# Side-chain swaps in a nanobody against an ABC transporter domain

The target was an ABC transporter domain-containing protein from Actinomycetota.

Target sequence: MTPLIRLTGVRKTLKGQEEPRTILDGVHLTVHSGDSIAILGRSGSGKSTLLSVIGLFDRPDSGEYLLGERDITRVPERKAAALRSAEFGFVFQRFFLLKHLSAAQNVAMALVNGQGWLPRRKRRAQVLAALDRVGIAHLAKHKPPRLSGGEQQRVAIARALVREPRILLADEPTGALDTETGNLVVEVLRSTTDQGCGLVLVTHDRDHAAKMGRVLTLSDGLLHPTAGRVVV

Starting nanobody, numbered sequentially along the chain: EVQLVESGGGLVQPGGSLTLSCAASGSIFGPYYNAWYRQAPGKKRELVAGIGFDGITEYMDSVKGRFTISRDNAKNSVYLQMNSLRAEDTAVYYCAAIHLFGSDDEYWGQGTLVTVSS

Co-folded model of the target and the binder:
Amino acid sequence: MTPLIRLTGVRKTLKGQEEPRTILDGVHLTVHSGDSIAILGRSGSGKSTLLSVIGLFDRPDSGEYLLGERDITRVPERKAAALRSAEFGFVFQRFFLLKHLSAAQNVAMALVNGQGWLPRRKRRAQVLAALDRVGIAHLAKHKPPRLSGGEQQRVAIARALVREPRILLADEPTGALDTETGNLVVEVLRSTTDQGCGLVLVTHDRDHAAKMGRVLTLSDGLLHPTAGRVVV
Amino acid sequence: EVQLVESGGGLVQPGGSLTLSCAASGSIFGPYYNAWYRQAPGKKRELVAGIGFDGITEYMDSVKGRFTISRDNAKNSVYLQMNSLRAEDTAVYYCAAIHLFGSDDEYWGQGTLVTVSS
Repeated sequence: MTPLIRLTGVRKTLKGQEEPRTILDGVHLTVHSGDSIAILGRSGSGKSTLLSVIGLFDRPDSGEYLLGERDITRVPERKAAALRSAEFGFVFQRFFLLKHLSAAQNVAMALVNGQGWLPRRKRRAQVLAALDRVGIAHLAKHKPPRLSGGEQQRVAIARALVREPRILLADEPTGALDTETGNLVVEVLRSTTDQGCGLVLVTHDRDHAAKMGRVLTLSDGLLHPTAGRVVV
Repeated sequence: EVQLVESGGGLVQPGGSLTLSCAASGSIFGPYYNAWYRQAPGKKRELVAGIGFDGITEYMDSVKGRFTISRDNAKNSVYLQMNSLRAEDTAVYYCAAIHLFGSDDEYWGQGTLVTVSS
């Protein structure tokens, strides 16, 4: 089966005022339809760099990145932006919701860019369906300052899902949430894979990582199976 | 590491215009949320305008329609066009770049003073 994405031997070195630092030193990662993958790592291990490469915000210095059968390693920025909009959904720890827009309007903004103009009726139906999928449709008219952190993250997940991406990237999605709320958000994220979306969850929370189908550790610029979590 | 430097502040009469610029020492557009904040004397810092990685903009209510945020990837710069300035717009304006991944990667400029006085 062709994976949704495949990274092979991906390297990334960051230039600083000190000597150059190799952050990714030959990363291999394959994500299939319906996969849920947790990536653990200490602060400074390169998780943000890895997410930036996967999300097409940065290019690898060497190695290969395939989307399906298509080599996207060095696509120009215009094409990278189109792929980000069409193929990826993003969930951030800081939500990045537009504070003056309602929950529904925040989700709708994901539909404005990219694939041309959808009819207003279809766009509204997609937005409401996405909010319903994350259990927040009843707060569709509320603005982020009126929402709890868990409610805001559910809006962010709905925003990430509304274009039906192939890949969902989540970066510490529970880092600003209490334990109980965080557990509910992880359940919502995990459920997105039921219809074939691939989930990549970056976290330091081992309990949340353990809920994923695979758990990997980013260490020394390499991505390893996490000790004691052998793939069966 | 990214350094941000604001410029373009100054003294202007009510109804006037200014353009603020924020020059970055490195790229701040890919995995960053870019924003302008302001802090008036005796008040808390507040978000004025923001622009996301997808180009979507937001504005605080009191500046909507008067201010425009934009960016120029080639110059590693973020701009705030301020029109129809009012006395209440007087503040120190700060440029910020907030990394989308990771909670602690924020870069802030030193600020540029805008004074709107009749």

Every structure and effect on binding described here was predicted by a computer model, not measured.

## 1. E106Q

The CDR3 swap E106Q was predicted to diminish binding. The binder's Glu106 had formed a salt bridge with target Arg94, which glutamine only grazed. Since the two side chains are similar in size, the missing negative charge was the likely cause.

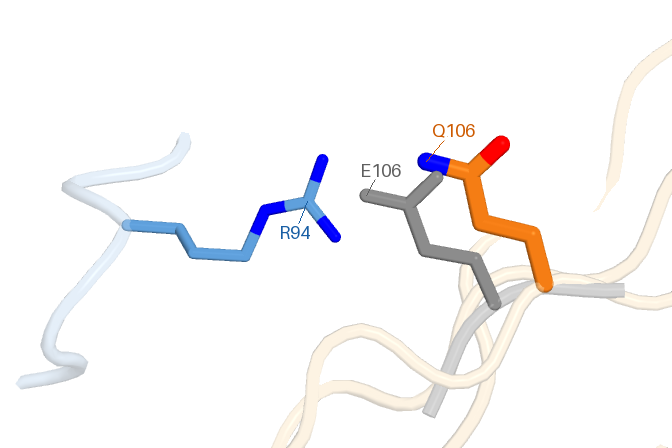
E106Q beside target Arg94, with the old side chain in gray, the new one in orange and the target in blue. Dashes in these pictures mark polar contacts in a single prediction; only those that persist from model to model count as bonds in the text.

## 2. Y59H+H99R

With Y59H+H99R, in CDR2 and CDR3, predicted affinity decreased. Binder Tyr59 had brushed target His100, while binder His99 had lain at the edge of target Ser48, Ser52 and Phe96. The variant could not be placed reliably on the target, so its contacts offered no explanation.

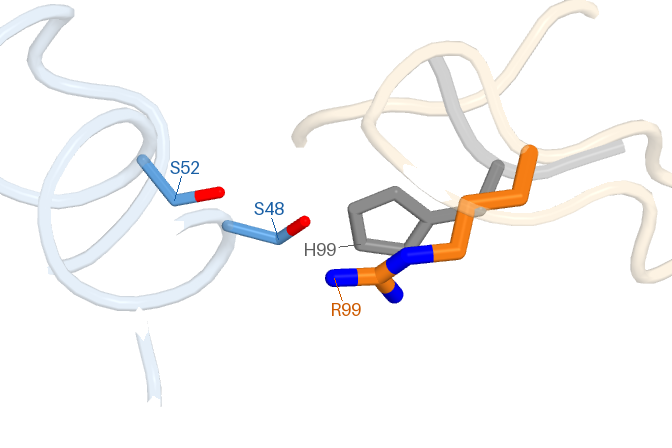
The H99R swap, with target Ser48 and Ser52.

## 3. G102S+E106R

The CDR3 pair G102S+E106R ranked lower than the starting design. The backbone of binder Gly102 had been hydrogen-bonded to target Asp171, a bond that serine did not keep. Arg106 replaced the salt bridge to target Arg94 with a close approach of like charges, and binder Glu58 lost its hydrogen bond to the backbone of target Lys99. Either swap could have been costly.

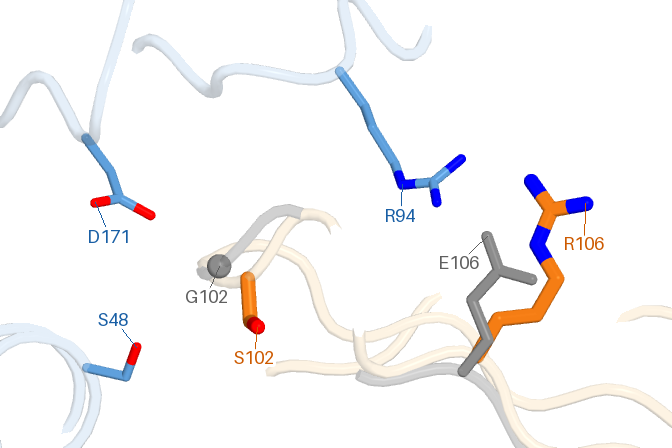
G102S+E106R near target Ser48, Arg94 and Asp171.

## 4. G52L

In CDR2, G52L was predicted to boost binding, and this variant became the best design so far. Glycine had made no lasting contact, whereas leucine just reached target Phe96 and Leu98. It may have helped cover this hydrophobic patch, although such light contact explained the gain only in part.

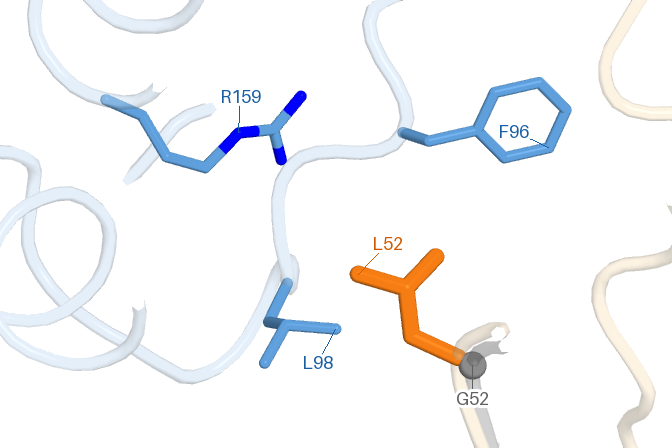
G52L with target Phe96, Leu98 and Arg159.

## 5. L100M

Predicted binding was essentially unchanged by the CDR3 swap L100M, which was not kept. Leucine had rested against target Phe57, Phe92 and Phe96, and methionine retained the contacts with Phe92 and Phe96. These rings apparently accepted a flexible hydrophobic chain about as well as a branched one.

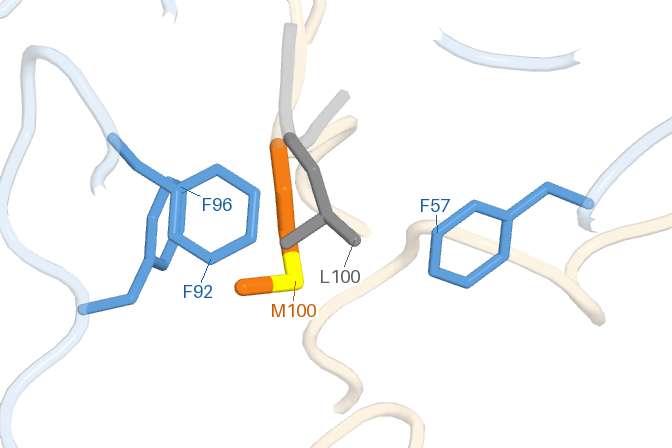
L100M among target Phe57, Phe92 and Phe96.

## 6. P31W+L52Y+L100N

P31W+L52Y+L100N, one swap in each CDR, was predicted to be very harmful. Binder Pro31 had leaned on target Phe57, Leu52 had skimmed target Phe96 and Leu98, and Leu100 had nestled among the target's phenylalanines. No dependable pose emerged for the variant. Larger rings may have crowded the interface, or polar asparagine may have suited the aromatic surface poorly, but these effects could not be separated.

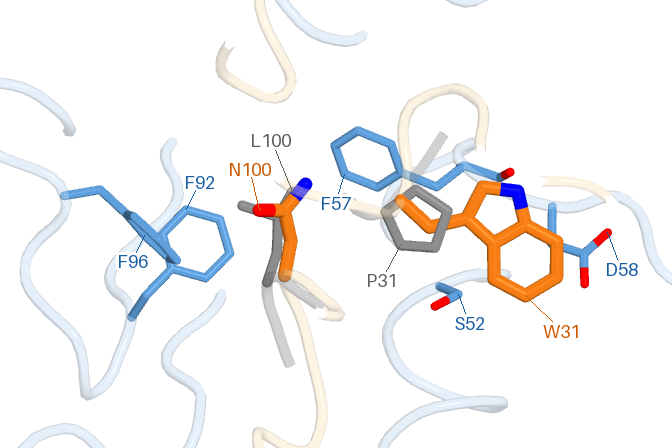
P31W+L100N with target Phe57, Phe92, Phe96 and nearby residues.

## 7. G30I+H99Y+F101G

Predicted binding was reduced by G30I+H99Y+F101G, in CDR1 and CDR3. Binder Phe101 had filled a site lined by target Ser48, Leu51, Ser52, Phe57, Phe92 and Asp171. Glycine made only glancing contacts, and the nanobody shifted.

In the new pose, binder Ile30 met target Phe57, Tyr99 hydrogen-bonded to target Asp171, and the Leu100 backbone paired with that of target Gln93 and Arg94. These gains apparently did not repay the loss of a well-enclosed ring.

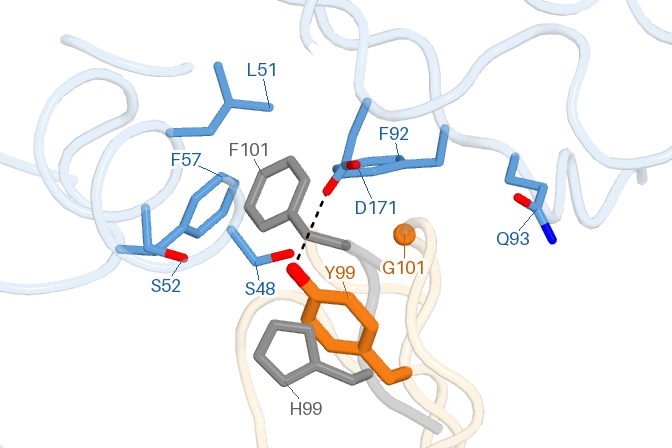
H99Y+F101G with target residues including Ser48, Phe57, Phe92 and Asp171.

## 8. L100F+F101G

The CDR3 variant L100F+F101G ranked far lower than the best design so far. The pose moved again, and the broad contacts of binder Phe101 disappeared. The new Phe100 lay against target Phe92 and Phe96, with backbone hydrogen bonds to target Gln93 and Arg94. A ring placed one position earlier thus seemed no substitute for the one removed.

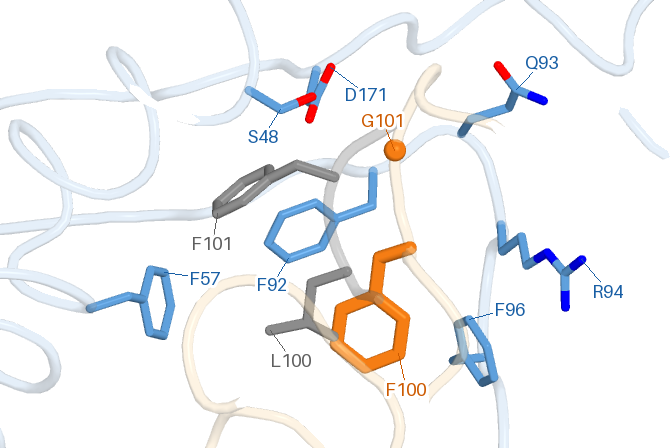
L100F+F101G with target residues including Phe92, Gln93, Arg94 and Phe96.

## 9. F29A+I98V+D104G

Predicted affinity increased with F29A+I98V+D104G, and all three swaps joined G52L in the best design so far. Position 29 in CDR1 had no stable target contact before or after. In CDR3, Val98 sat against target Phe96 as isoleucine had, while Gly104 gained a backbone hydrogen bond to target Arg94 that aspartate had lacked. Binder Leu100 lost its contact with target Phe57.

Glycine's flexibility may have let the loop approach the arginine, but no swap was tested alone.

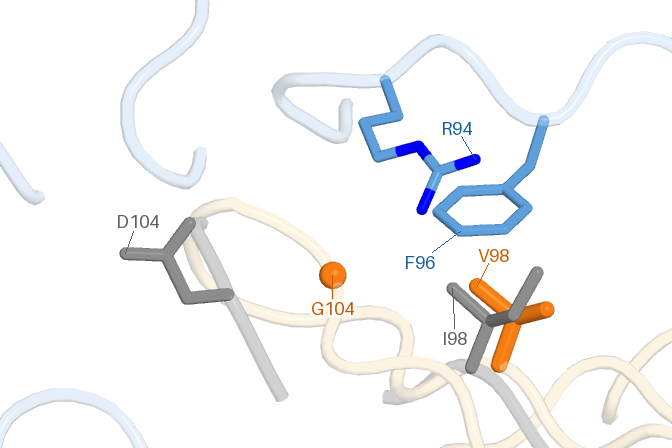
I98V+D104G beside target Arg94 and Phe96.

## 10. D54Y

D54Y, in CDR2, was predicted to be harmful. Both aspartate and tyrosine formed a backbone hydrogen bond to target Asn113, so the contacts did not account for the result. The position may favor a small or negatively charged side chain.

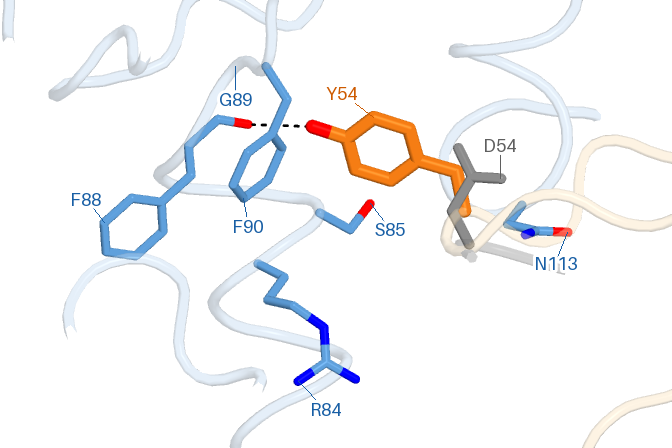
D54Y with target Arg84, Phe90, Asn113 and their neighbors.

## 11. L52G+V98I+G104Q

L52G+V98I+G104Q, which undid two retained swaps and altered a third, ranked lower. Gly52 gave up leucine's faint contacts with target Phe96 and Arg159, and Ile98 pressed on target Arg94 instead of Phe96. Gln104 also lay against that arginine, but without glycine's backbone hydrogen bond.

Elsewhere, binder Glu58 lost its bonds to the backbone of target Lys99 and His100, although binder Gly102 gained one to target Ser48. Given the predicted benefit of G52L alone, its reversal probably contributed.

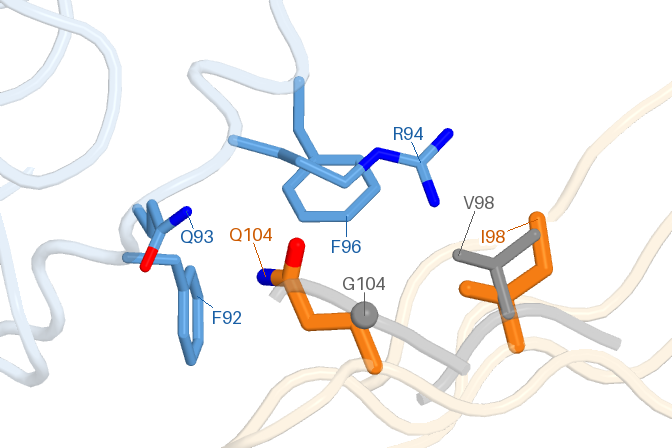
V98I+G104Q near target Phe92, Gln93, Arg94 and Phe96.

## 12. I28T+L100M

Predicted binding was improved by I28T+L100M, and both swaps were carried forward. Neither residue at CDR1 position 28 engaged the target steadily, and Met100 kept leucine's contacts with target Phe92 and Phe96.

The differences lay elsewhere. Binder Ala29 settled against target Asp58, and framework Asn73 hydrogen-bonded to target Glu77. Binder Glu58 exchanged its bonds to the target backbone for close contact with target His100. Because L100M had been neutral earlier, Thr28 may have adjusted CDR1, but the surrounding sequence had also changed, leaving the credit uncertain.

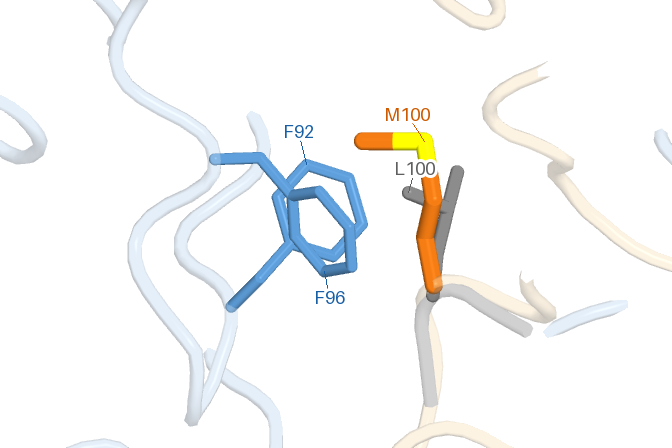
L100M against target Phe92 and Phe96.

## 13. G30A+F101L+G102D

G30A+F101L+G102D was predicted to diminish binding greatly. Leu101 kept only a trace of phenylalanine's contacts, at target Ser48, and Asp102 hydrogen-bonded to that serine in place of glycine's bond to target Asp171. The nanobody shifted, bringing its Ala30 and Tyr32 onto target Phe57 while drawing its Pro31, Glu58 and Val98 away from their partners.

Leucine may have been a poor fit for a site suited to a flat ring, and the new carboxylate may have been repelled by target Asp171.

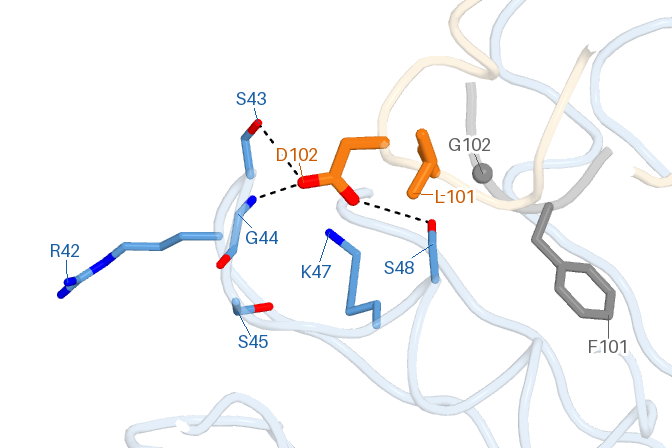
F101L+G102D, with the old binder laid onto the new pose, near target Arg42, Ser43, Gly44, Ser45, Lys47 and Ser48.

## 14. L52F+M100F

With L52F+M100F, predicted affinity decreased. Phe52 added target Phe96 to leucine's contact with Leu98, and Phe100 met target Phe92 and Phe96 as methionine had. However, binder Ala29, Glu58 and Asn73 lost their respective contacts with target Asp58, His100 and Glu77. The bulkier rings may have fitted locally at the expense of the interface's rim.

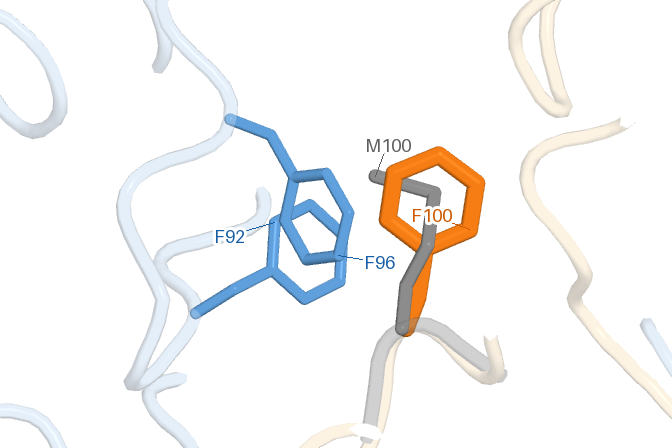
M100F beside target Phe92 and Phe96.

## 15. G30L+F101E+G102L

G30L+F101E+G102L ranked lower than the best design so far. Glu101 made a backbone hydrogen bond to target Asp171 but lacked the ring's packing, and Leu102 lost glycine's bond to the same residue. In the displaced pose, binder Leu30 and Tyr32 met target Phe57, and binder Thr28 bonded to target Lys12 and Asp58, while binder Pro31, Glu58 and Val98 lost contacts. New CDR1 interactions again seemed unable to offset a disrupted CDR3.

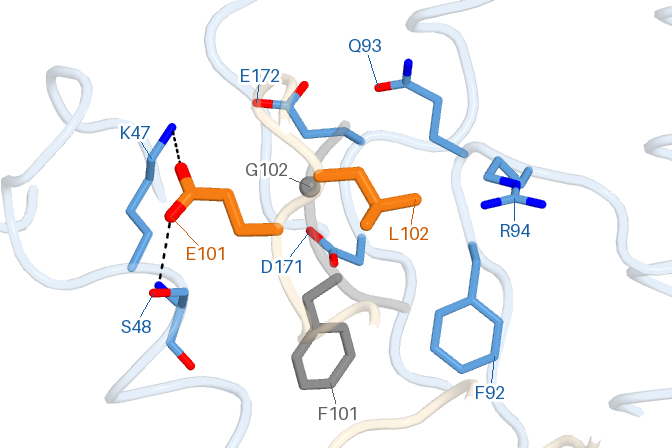
F101E+G102L with target residues including Ser48, Phe92, Gln93 and Asp171.

## The final design and what the predictions favor

The best design overall was variant 12, carrying I28T+F29A+G52L+I98V+L100M+D104G. It ranked far higher than the starting nanobody, and its interface was predicted with confidence.

Final sequence: EVQLVESGGGLVQPGGSLTLSCAASGSTAGPYYNAWYRQAPGKKRELVAGILFDGITEYMDSVKGRFTISRDNAKNSVYLQMNSLRAEDTAVYYCAAVHMFGSGDEYWGQGTLVTVSS

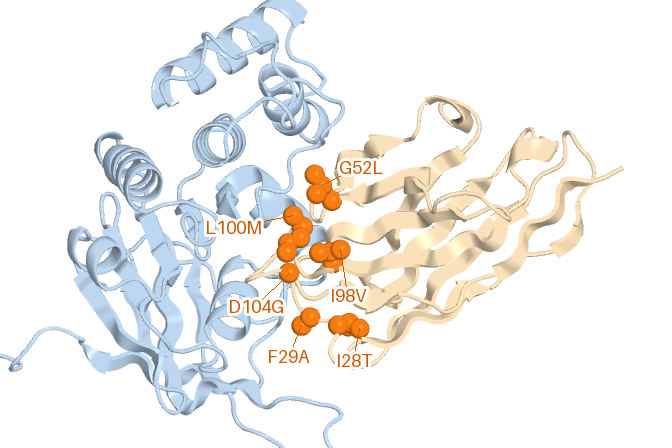
The whole final complex, with the target in pale blue, the binder in pale orange and the side chains that differ from the start as orange spheres.

The predictions favored hydrophobic cover for the target's Phe57, Phe90, Phe92 and Phe96, supplied by binder Pro31, Tyr33, Phe53, Val98, Met100 and Phe101. Binder Leu52 and Ile56 extended this cover to target Leu98 and Met109. Phe101 appeared to be the anchor: every variant lacking it shifted and ranked lower, though each carried other swaps too. Leucine was preferred to glycine at binder position 52, and either leucine or methionine served at 100.

Around this core, the predictions favored a negative charge at binder position 106, facing target Arg94. The best design also had glycines at 102 and 104, whose backbones bonded to target Asp171 and Arg94, and polar contacts from binder Asp54, Glu58 and Asn73.

The changes to avoid, by these predictions, were removing the charge at 106 and placing tyrosine at 54. Combined swaps also argued, less directly, against losing the ring at 101, adding a side chain at 102, or introducing aromatic bulk at 52 and 100.